# Substitutions in a minibinder against a stress-response A/B barrel protein

Our target is the stress-response A/B barrel domain-containing protein from Herpotrichiellaceae.

Target sequence: MAPASLPPSPSPTPASTPEQEPTTLTSTSTSTSASISNSTSNPQPETITNPIIHIVHFRFYKHIPTSVRSSISRQFVALQTRCLHPVTRKPYIKSFTGGKDVSIENLHKGFHAAFVLEFESPEDRDWYVNSDPVHRGFGVDCLTGVVEDVMVVDFRRGEF

Starting minibinder sequence: EILEVEYDKDGYIIAQLLRFEKLNEKGEFVTVYNKETFIYDSKTGEASMTSKDVKTEEELRALP

A model of the two together, with the target as the first chain:
């Protein structure tokens, strides 16, 4: 994550969001049924949330030894407890896991480690990416000079 | 690693005392101690943080 710190984040445009369906195609069959529009209905889990899964991949510079790669990776996972929500002032990253690549197909594209974070809402993910000073400081302090490149993909479960 | 957390009178975290490793300017991977101090603007919700690296836990605990 190279400079995570740098990102004044353009990248993430939330906007892309909502998906939207271009469903422009609305085939018409219309929901004639009494449907349930509130059926957007899948009853979300008990709390009304809109989780975002945030996947991060690191490629380390070749000269960085394995012990450093492991240390930096563990320090990244530790952000789960260090990053604090701007309003509640408590940890807000719902889950954070990761590990080094053990794939066997040679399709890793050079990335050495992957991490999966879950945020309860897009707002939490936006704050993490754009504003959280602990996250930004991690990028500056720990990734600079160590991680050559970062790849990130965000998704909502079940939306393709 | 969080070594200690400091709270204000209302129970909010205002500092975290840390031990971590990073690459220094000479390219050496070293242990560093750091105090992150948080300030929250209650009107805007914006958070800011200052941090200070030191070399030992003793120096860390001496930071204001």
């Amino acid at each position: 994550m190279a400079p995570a710190s740098l990102p004044p984040s353009p990248s993430p445009t939330p906007a892309s969001t909502p998906e939207q369906e271009p469903t422009t195609l609305t085939s018409t069959s219309t929901s004639t049924s009494a449907s349930i529009s509130n059926s957007t209905s899948n009853p979300q889990p008990e709390t009304i949330t809109n989780p975002i899964i945030h996947i991060v991949h690191f490629r380390f510079y070749k000269h960085i030894p394995t012990s450093v790669r492991s240390s930096i990776s563990r320090q990244f996972v530790a952000l789960q407890t260090r990053c604090l929500h701007p309003v509640t002032r408590k940890p807000y990253i719902k889950s954070f896991t990761g590990g080094k690549d053990v794939s066997i197909e040679n399709l890793h594209k050079g990335f050495h480690a992957a991490f999966v974070l879950e945020f309860e809402s897009p707002e939490d993910r936006d704050w993490y990416v754009n504003s959280d000073p602990v996250h930004r400081g991690f990028g500056v302090d720990c990734l600079t000079g160590v991680v050559e490149d970062v790849m990130v993909v965000d998704f909502r479960r079940g939306e393709f | 690693e969080i070594l200690e957390v400091e709270y204000d009178k209302d129970g909010y975290i205002i500092a975290q005392l840390l031990r971590f490793e990073k690459l220094n300017e000479k390219g050496e991977f070293v242990t560093v101690y750091n105090k992150e101090t948080f300030i929250y603007d209650s009107k805007t919700g914006e958070a800011s943080m200052t941090s200070k690296d030191v070399k030992t836990e003793e120096e860390l605990r001496a930071l204001p």

Every structure and outcome here is a computed prediction, and none has been checked at the bench.

## 1. Gln16His

We begin with Gln16His, on the binder's second strand, and predicted affinity increases sharply. The glutamine forms a hydrogen bond to the backbone of target Arg82. Histidine gives that up and rests against the target's Arg82 and Leu84, so a compact ring may suit this spot better than a flexible amide. This mutant becomes the template, the best design so far, on which we build until another surpasses it.

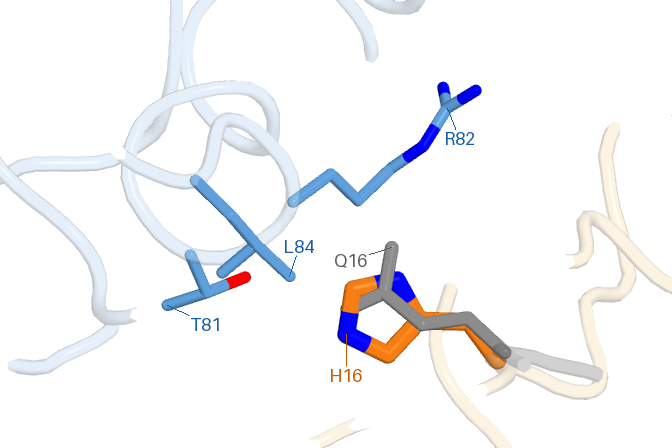
Gln16His beside target Thr81, Arg82 and Leu84, with the old side chain in gray, the new one in orange and target residues in blue. Each close-up shows one of several predicted models, with close polar atoms joined by dashes; the description keeps to bonds found in a majority of the models.

## 2. Leu18Asp

Further along that strand, Leu18Asp comes out far behind in the prediction. Leucine lies against target Arg82, whereas aspartate hardly reaches it. You might expect an acid to welcome an arginine, but arginine also has a hydrocarbon stem, and covering it probably matters more here than offering an opposite charge. We keep the leucine.

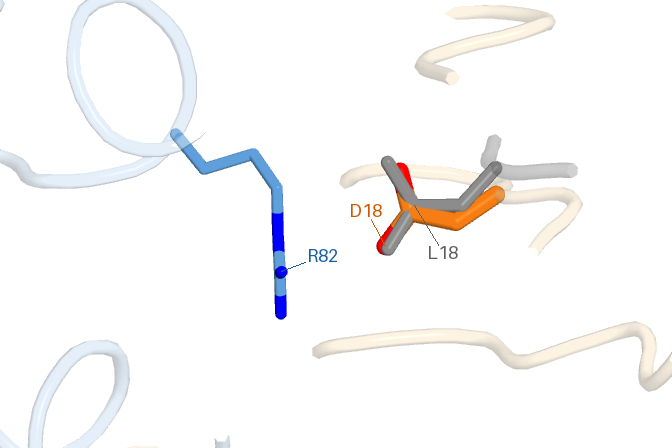
Leu18Asp with the target's Arg82.

## 3. Glu36Arg

On the third strand, Glu36Arg makes the design much less likely to bind, by the model. The template's glutamate forms a salt bridge with target Arg82. The mutant cannot be placed reliably on the target, so we have no new contacts to read. Repulsion between the two arginines is a plausible cause, and the glutamate stays.

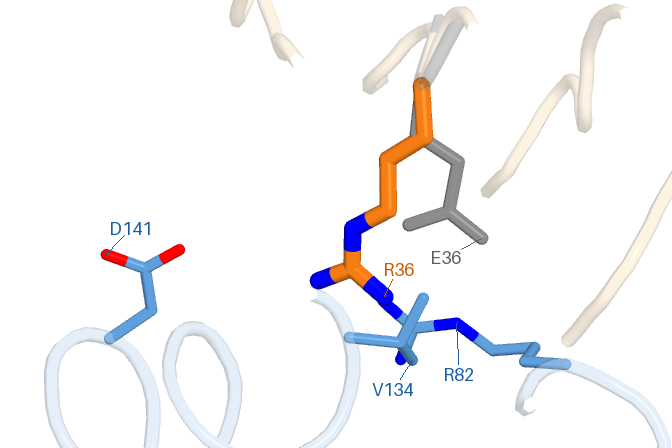
Glu36Arg, laid onto the template's pose, with target Arg82, Val134 and Asp141.

## 4. Ile2Met

With Ile2Met, on the first strand, computed binding is essentially unchanged. Isoleucine touches target Thr81 and Arg82, and methionine keeps only Thr81. Elsewhere, binder Phe20 picks up target Gln75. These shifts may offset each other or simply matter little; either way, the template stands.

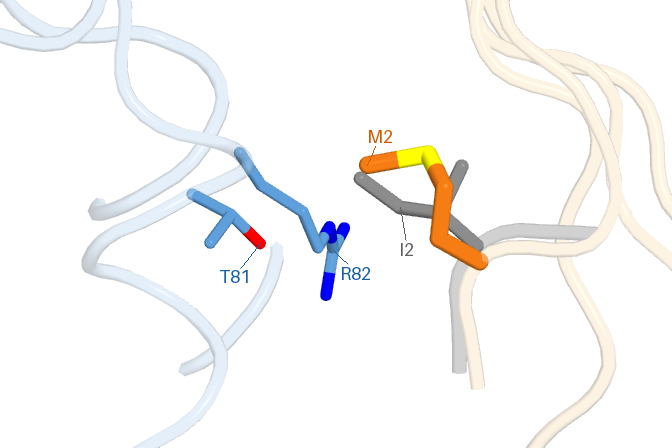
Ile2Met next to target Thr81 and Arg82.

## 5. Phe38Tyr

Now we add a hydroxyl on the third strand with Phe38Tyr, and predicted affinity decreases. The ring still meets target Leu84 and Val134, and the tyrosine even gains a hydrogen bond to the backbone of target Arg82. However, binder Ile2 loses target Thr81, and binder His16 loses target Leu84. Perhaps the new bond does not repay the cost of fitting a polar group into a greasy site. Phenylalanine remains.

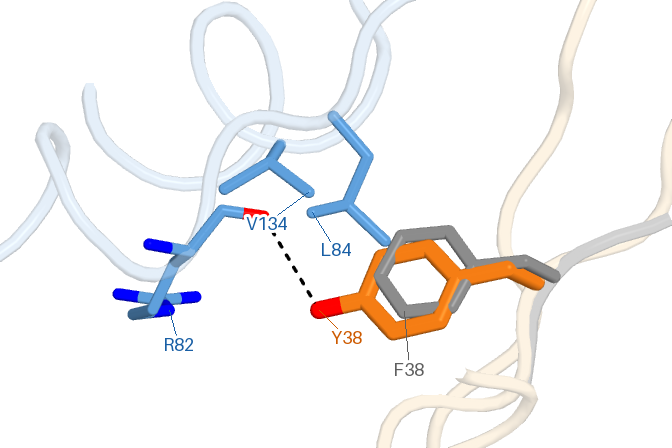
Phe38Tyr among target Arg82, Leu84 and Val134.

## 6. Ala47Leu

The Ala47Leu mutant, altered on the fourth strand, is expected to be a stronger binder. Alanine contacts target Pro86 and Trp127; leucine keeps both and extends to target Leu84. Meanwhile, binder His16 lets go of that same leucine, and binder Tyr40 parts from target Pro86. Filling this hydrophobic space apparently outweighs those losses, and Leu47 joins His16 in the template.

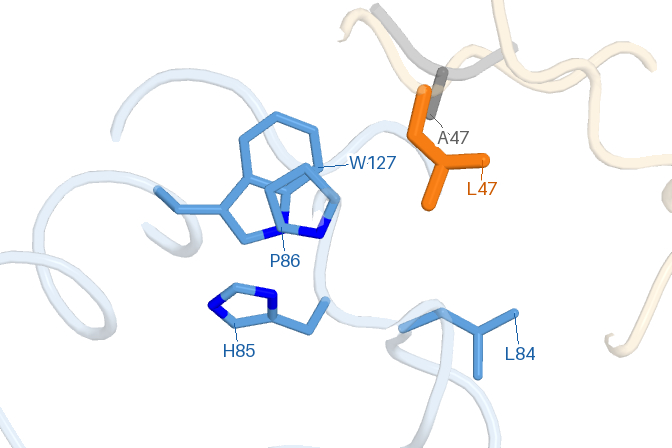
Ala47Leu with target Leu84, His85, Pro86 and Trp127.

## 7. Ile2Leu

Back on the first strand, Ile2Leu comes out level with the template in the prediction. Where isoleucine sits against target Thr81 and Arg82, leucine only grazes Thr81. Since methionine also sheds contact without a penalty, this position seems to contribute little. We stay with isoleucine.

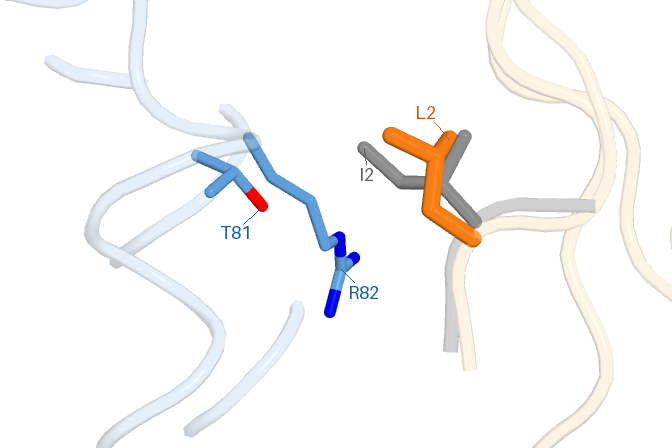
Ile2Leu alongside the target's Thr81 and Arg82.

## 8. Phe38Val

When we make Phe38Val, computed binding goes down steeply. Phenylalanine spans target Leu84 and Val134, but valine reaches only Leu84. Being hydrophobic is evidently insufficient here: the side chain probably has to be large enough to bridge the patch, as the less damaging tyrosine does. The template keeps its ring.

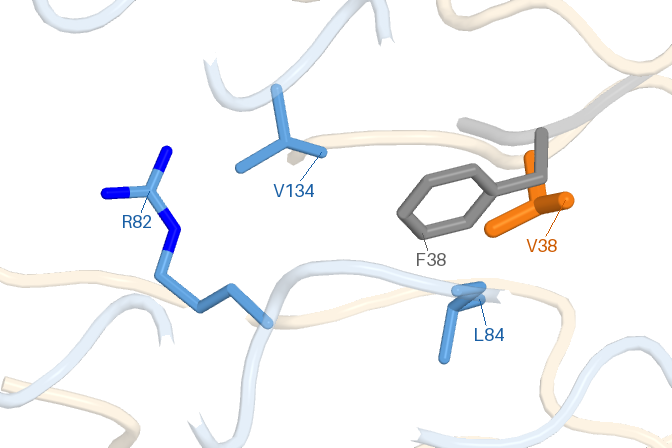
Phe38Val near target Arg82, Leu84 and Val134.

## 9. Glu36Ser

The substitution Glu36Ser leaves predicted affinity about where it is. The salt bridge to target Arg82 disappears, and serine finds no lasting partner on the target. So the bridge may be worth little overall, as often happens when water competes for both charges. That suggests the arginine mutant suffers mainly from what it introduces. Serine offers no gain and is not carried forward.

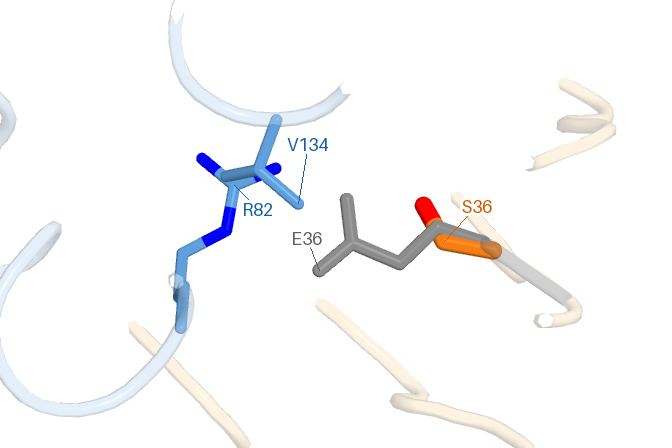
Glu36Ser with target Arg82 and Val134.

## 10. His16Glu

His16Glu gives a mutant that is expected to be a much weaker binder. Both side chains lie against target Arg82, so the contacts alone do not explain the gap. One possibility is that a carboxylate pays heavily for leaving water here, with no salt bridge to compensate. We retain histidine.

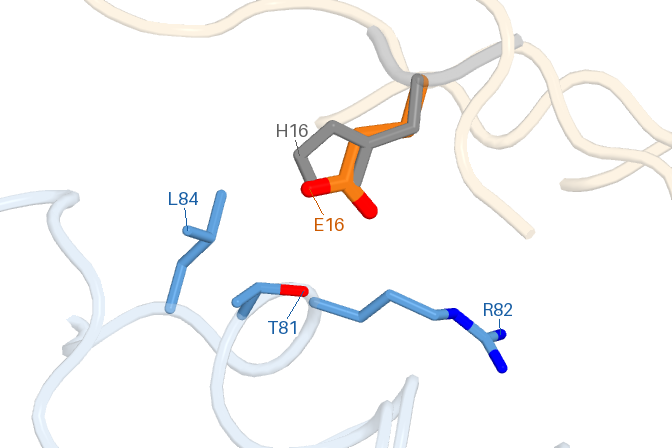
His16Glu beside target Thr81, Arg82 and Leu84.

## 11. Phe29Leu

Next comes Phe29Leu, on the third strand, and the mutant is about as likely to bind as the template, by the model. Phenylalanine leans on a target helix at Val68, Ser71 and Ile72. Leucine loses Ile72, while binder Leu23 gains target Val68. A smaller hydrophobic residue seems adequate, possibly with that neighbor's help, but the template does not change.

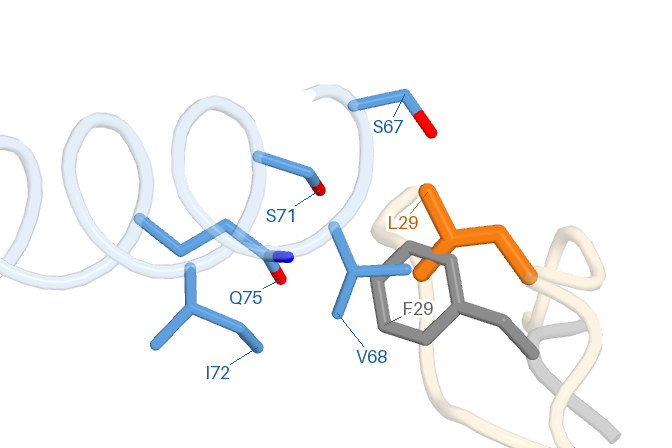
Phe29Leu with target Ser67, Val68, Ser71, Ile72 and Gln75.

## 12. Glu21Asn

Computed binding holds steady with Glu21Asn, on the second strand. Like glutamate, asparagine forms a hydrogen bond to target Ser71, and the backbone hydrogen bond to target Gln75 persists. The negative charge thus looks dispensable when those bonds are preserved. We continue with glutamate.

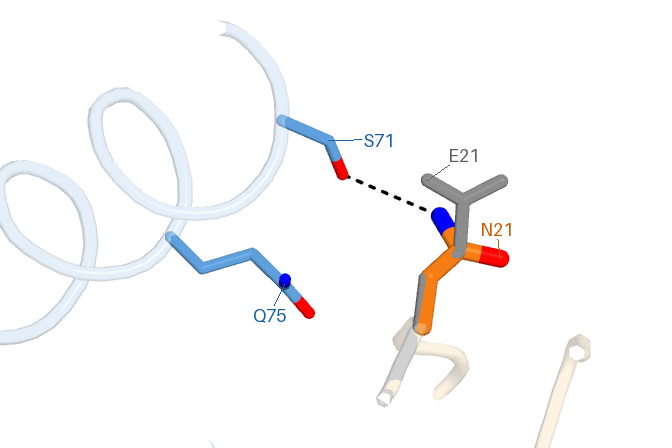
Glu21Asn next to target Ser71 and Gln75.

## 13. Phe29Trp

We enlarge a ring with Phe29Trp, and the prediction is roughly a tie. Tryptophan covers the same target residues as phenylalanine: Val68, Ser71 and Ile72. Taken with the leucine mutant, this suggests a surface that accepts hydrophobic side chains of several sizes without rewarding extra bulk. Phenylalanine keeps its place.

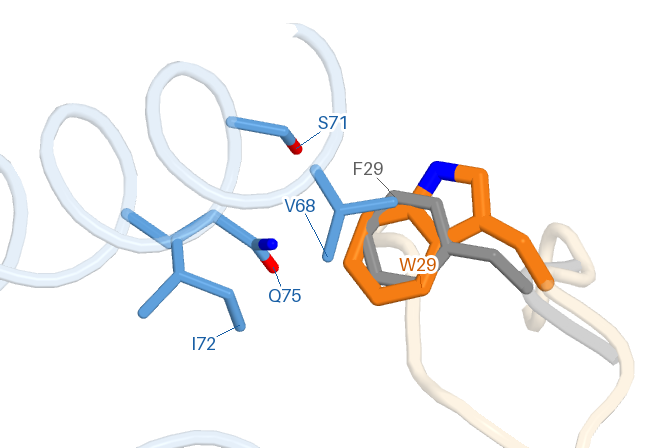
Phe29Trp alongside target Val68, Ser71, Ile72 and Gln75.

## 14. Phe38Tyr with Leu47

We revisit Phe38Tyr, now on the template carrying Leu47, and it comes out behind in the prediction. Tyrosine again preserves the contacts with target Leu84 and Val134 and bonds to the backbone of target Arg82. This time nothing is lost elsewhere. That points toward the hydroxyl itself, perhaps the cost of stripping away its water, as the problem in both mutants. We set it aside.

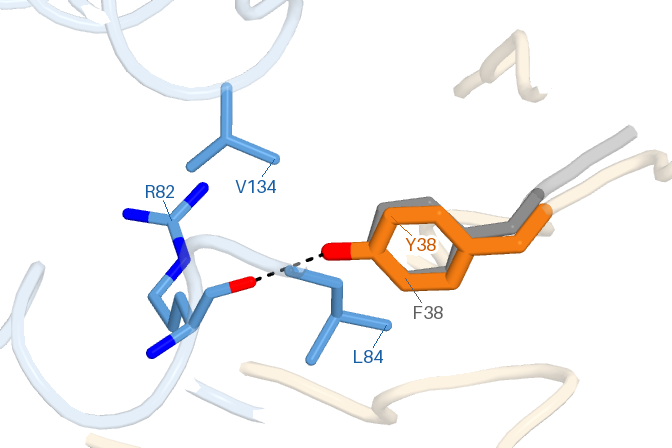
Phe38Tyr in the binder carrying Leu47, with target Arg82, Leu84 and Val134.

## 15. Leu23Phe

On the second strand we try Leu23Phe, and computed binding goes up. Leucine touches only target Val146. Phenylalanine holds that contact and also reaches target Ile64, in a loop, and Val68, in a helix. The broader side chain probably covers a hydrophobic patch that leucine leaves partly open. The template now carries Phe23 along with His16 and Leu47.

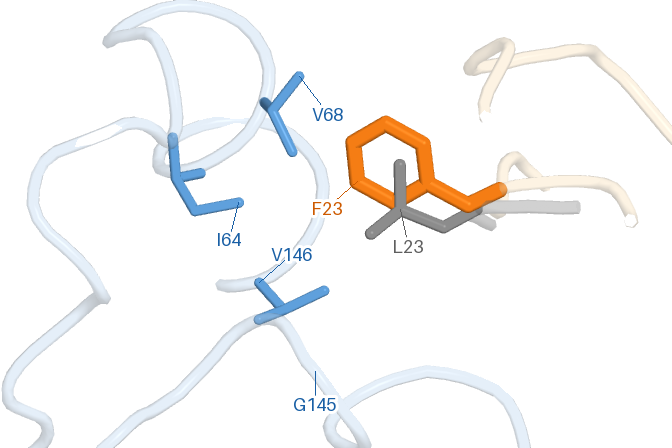
Leu23Phe among target Ile64, Val68, Gly145 and Val146.

## 16. Glu36Tyr

With Glu36Tyr, predicted affinity decreases. Tyrosine exchanges the salt bridge to target Arg82 for contact with target Val134. In addition, binder His16 regains target Leu84, and binder Lys22 forms a salt bridge with target Asp141. Those gains leave the decline unexplained. Because serine loses the Arg82 bridge harmlessly, the bulky ring is the likelier cause. Glutamate stays.

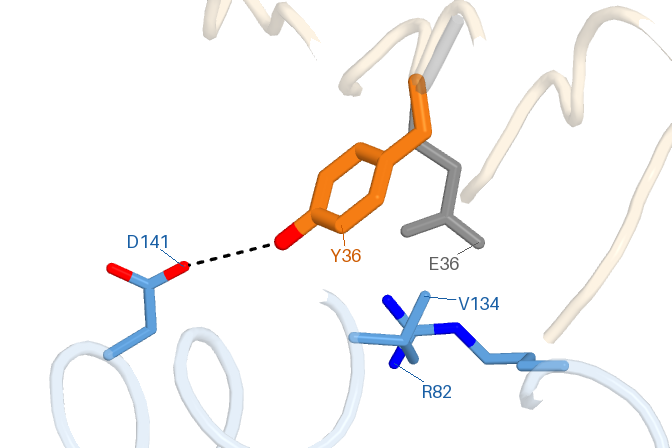
Glu36Tyr near target Arg82, Val134 and Asp141.

## 17. Glu6Ile

Glu6Ile, on the first strand, makes no appreciable difference to computed binding. Neither glutamate nor isoleucine engages the target consistently, which is presumably why such a large change in chemistry has so little effect. We leave the template as it is.

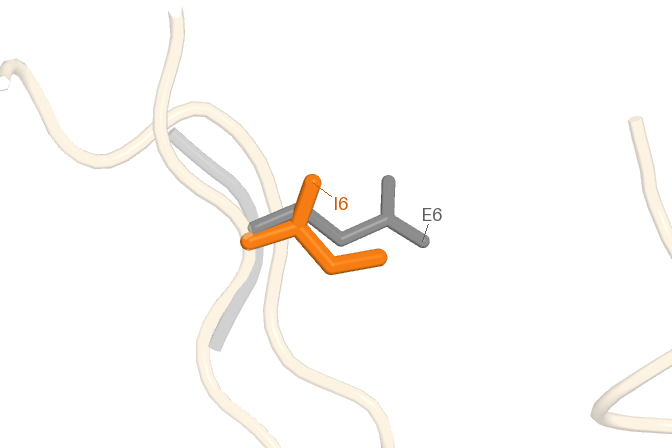
Glu6Ile, with no target residue near enough to be drawn.

## What this target wants from a binder

The best design overall carries Gln16His, Ala47Leu and Leu23Phe. It comes out far ahead of the start in the prediction, and its interface is modelled with confidence.

Final sequence: EILEVEYDKDGYIIAHLLRFEKFNEKGEFVTVYNKETFIYDSKTGELSMTSKDVKTEEELRALP

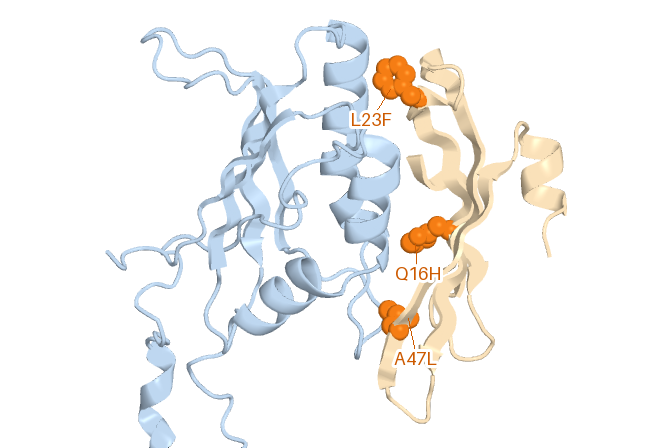
The final complex, with the target in pale blue, the binder in pale orange and the Gln16His, Leu23Phe and Ala47Leu side chains as orange spheres.

Around target Arg82, the predictions favor side chains that lie snugly against it: histidine at binder position 16 and leucine at 18. On the hydrophobic surfaces they favor reach. That means phenylalanine at binder position 38 to span target Leu84 and Val134, leucine at 47 to meet target Leu84 and Pro86, and phenylalanine at 23 to cover target Ile64, Val68 and Val146. Binder Tyr12, Ile13, Phe20, Tyr40 and Met49 also line the interface, but no mutant tests their preferences.

Other binder positions are more forgiving in the model. Positions 2 and 29 accept the hydrophobic alternatives we try, 21 accepts another hydrogen-bonding residue, 36 takes glutamate or serine, and 6 lies outside the interface.

Finally, the predictions favor avoiding acids at binder positions 16 and 18, however inviting the nearby arginine looks, as well as arginine or tyrosine at 36. At 38, they argue against both shrinking the side chain and adding a hydroxyl, even one that makes a hydrogen bond.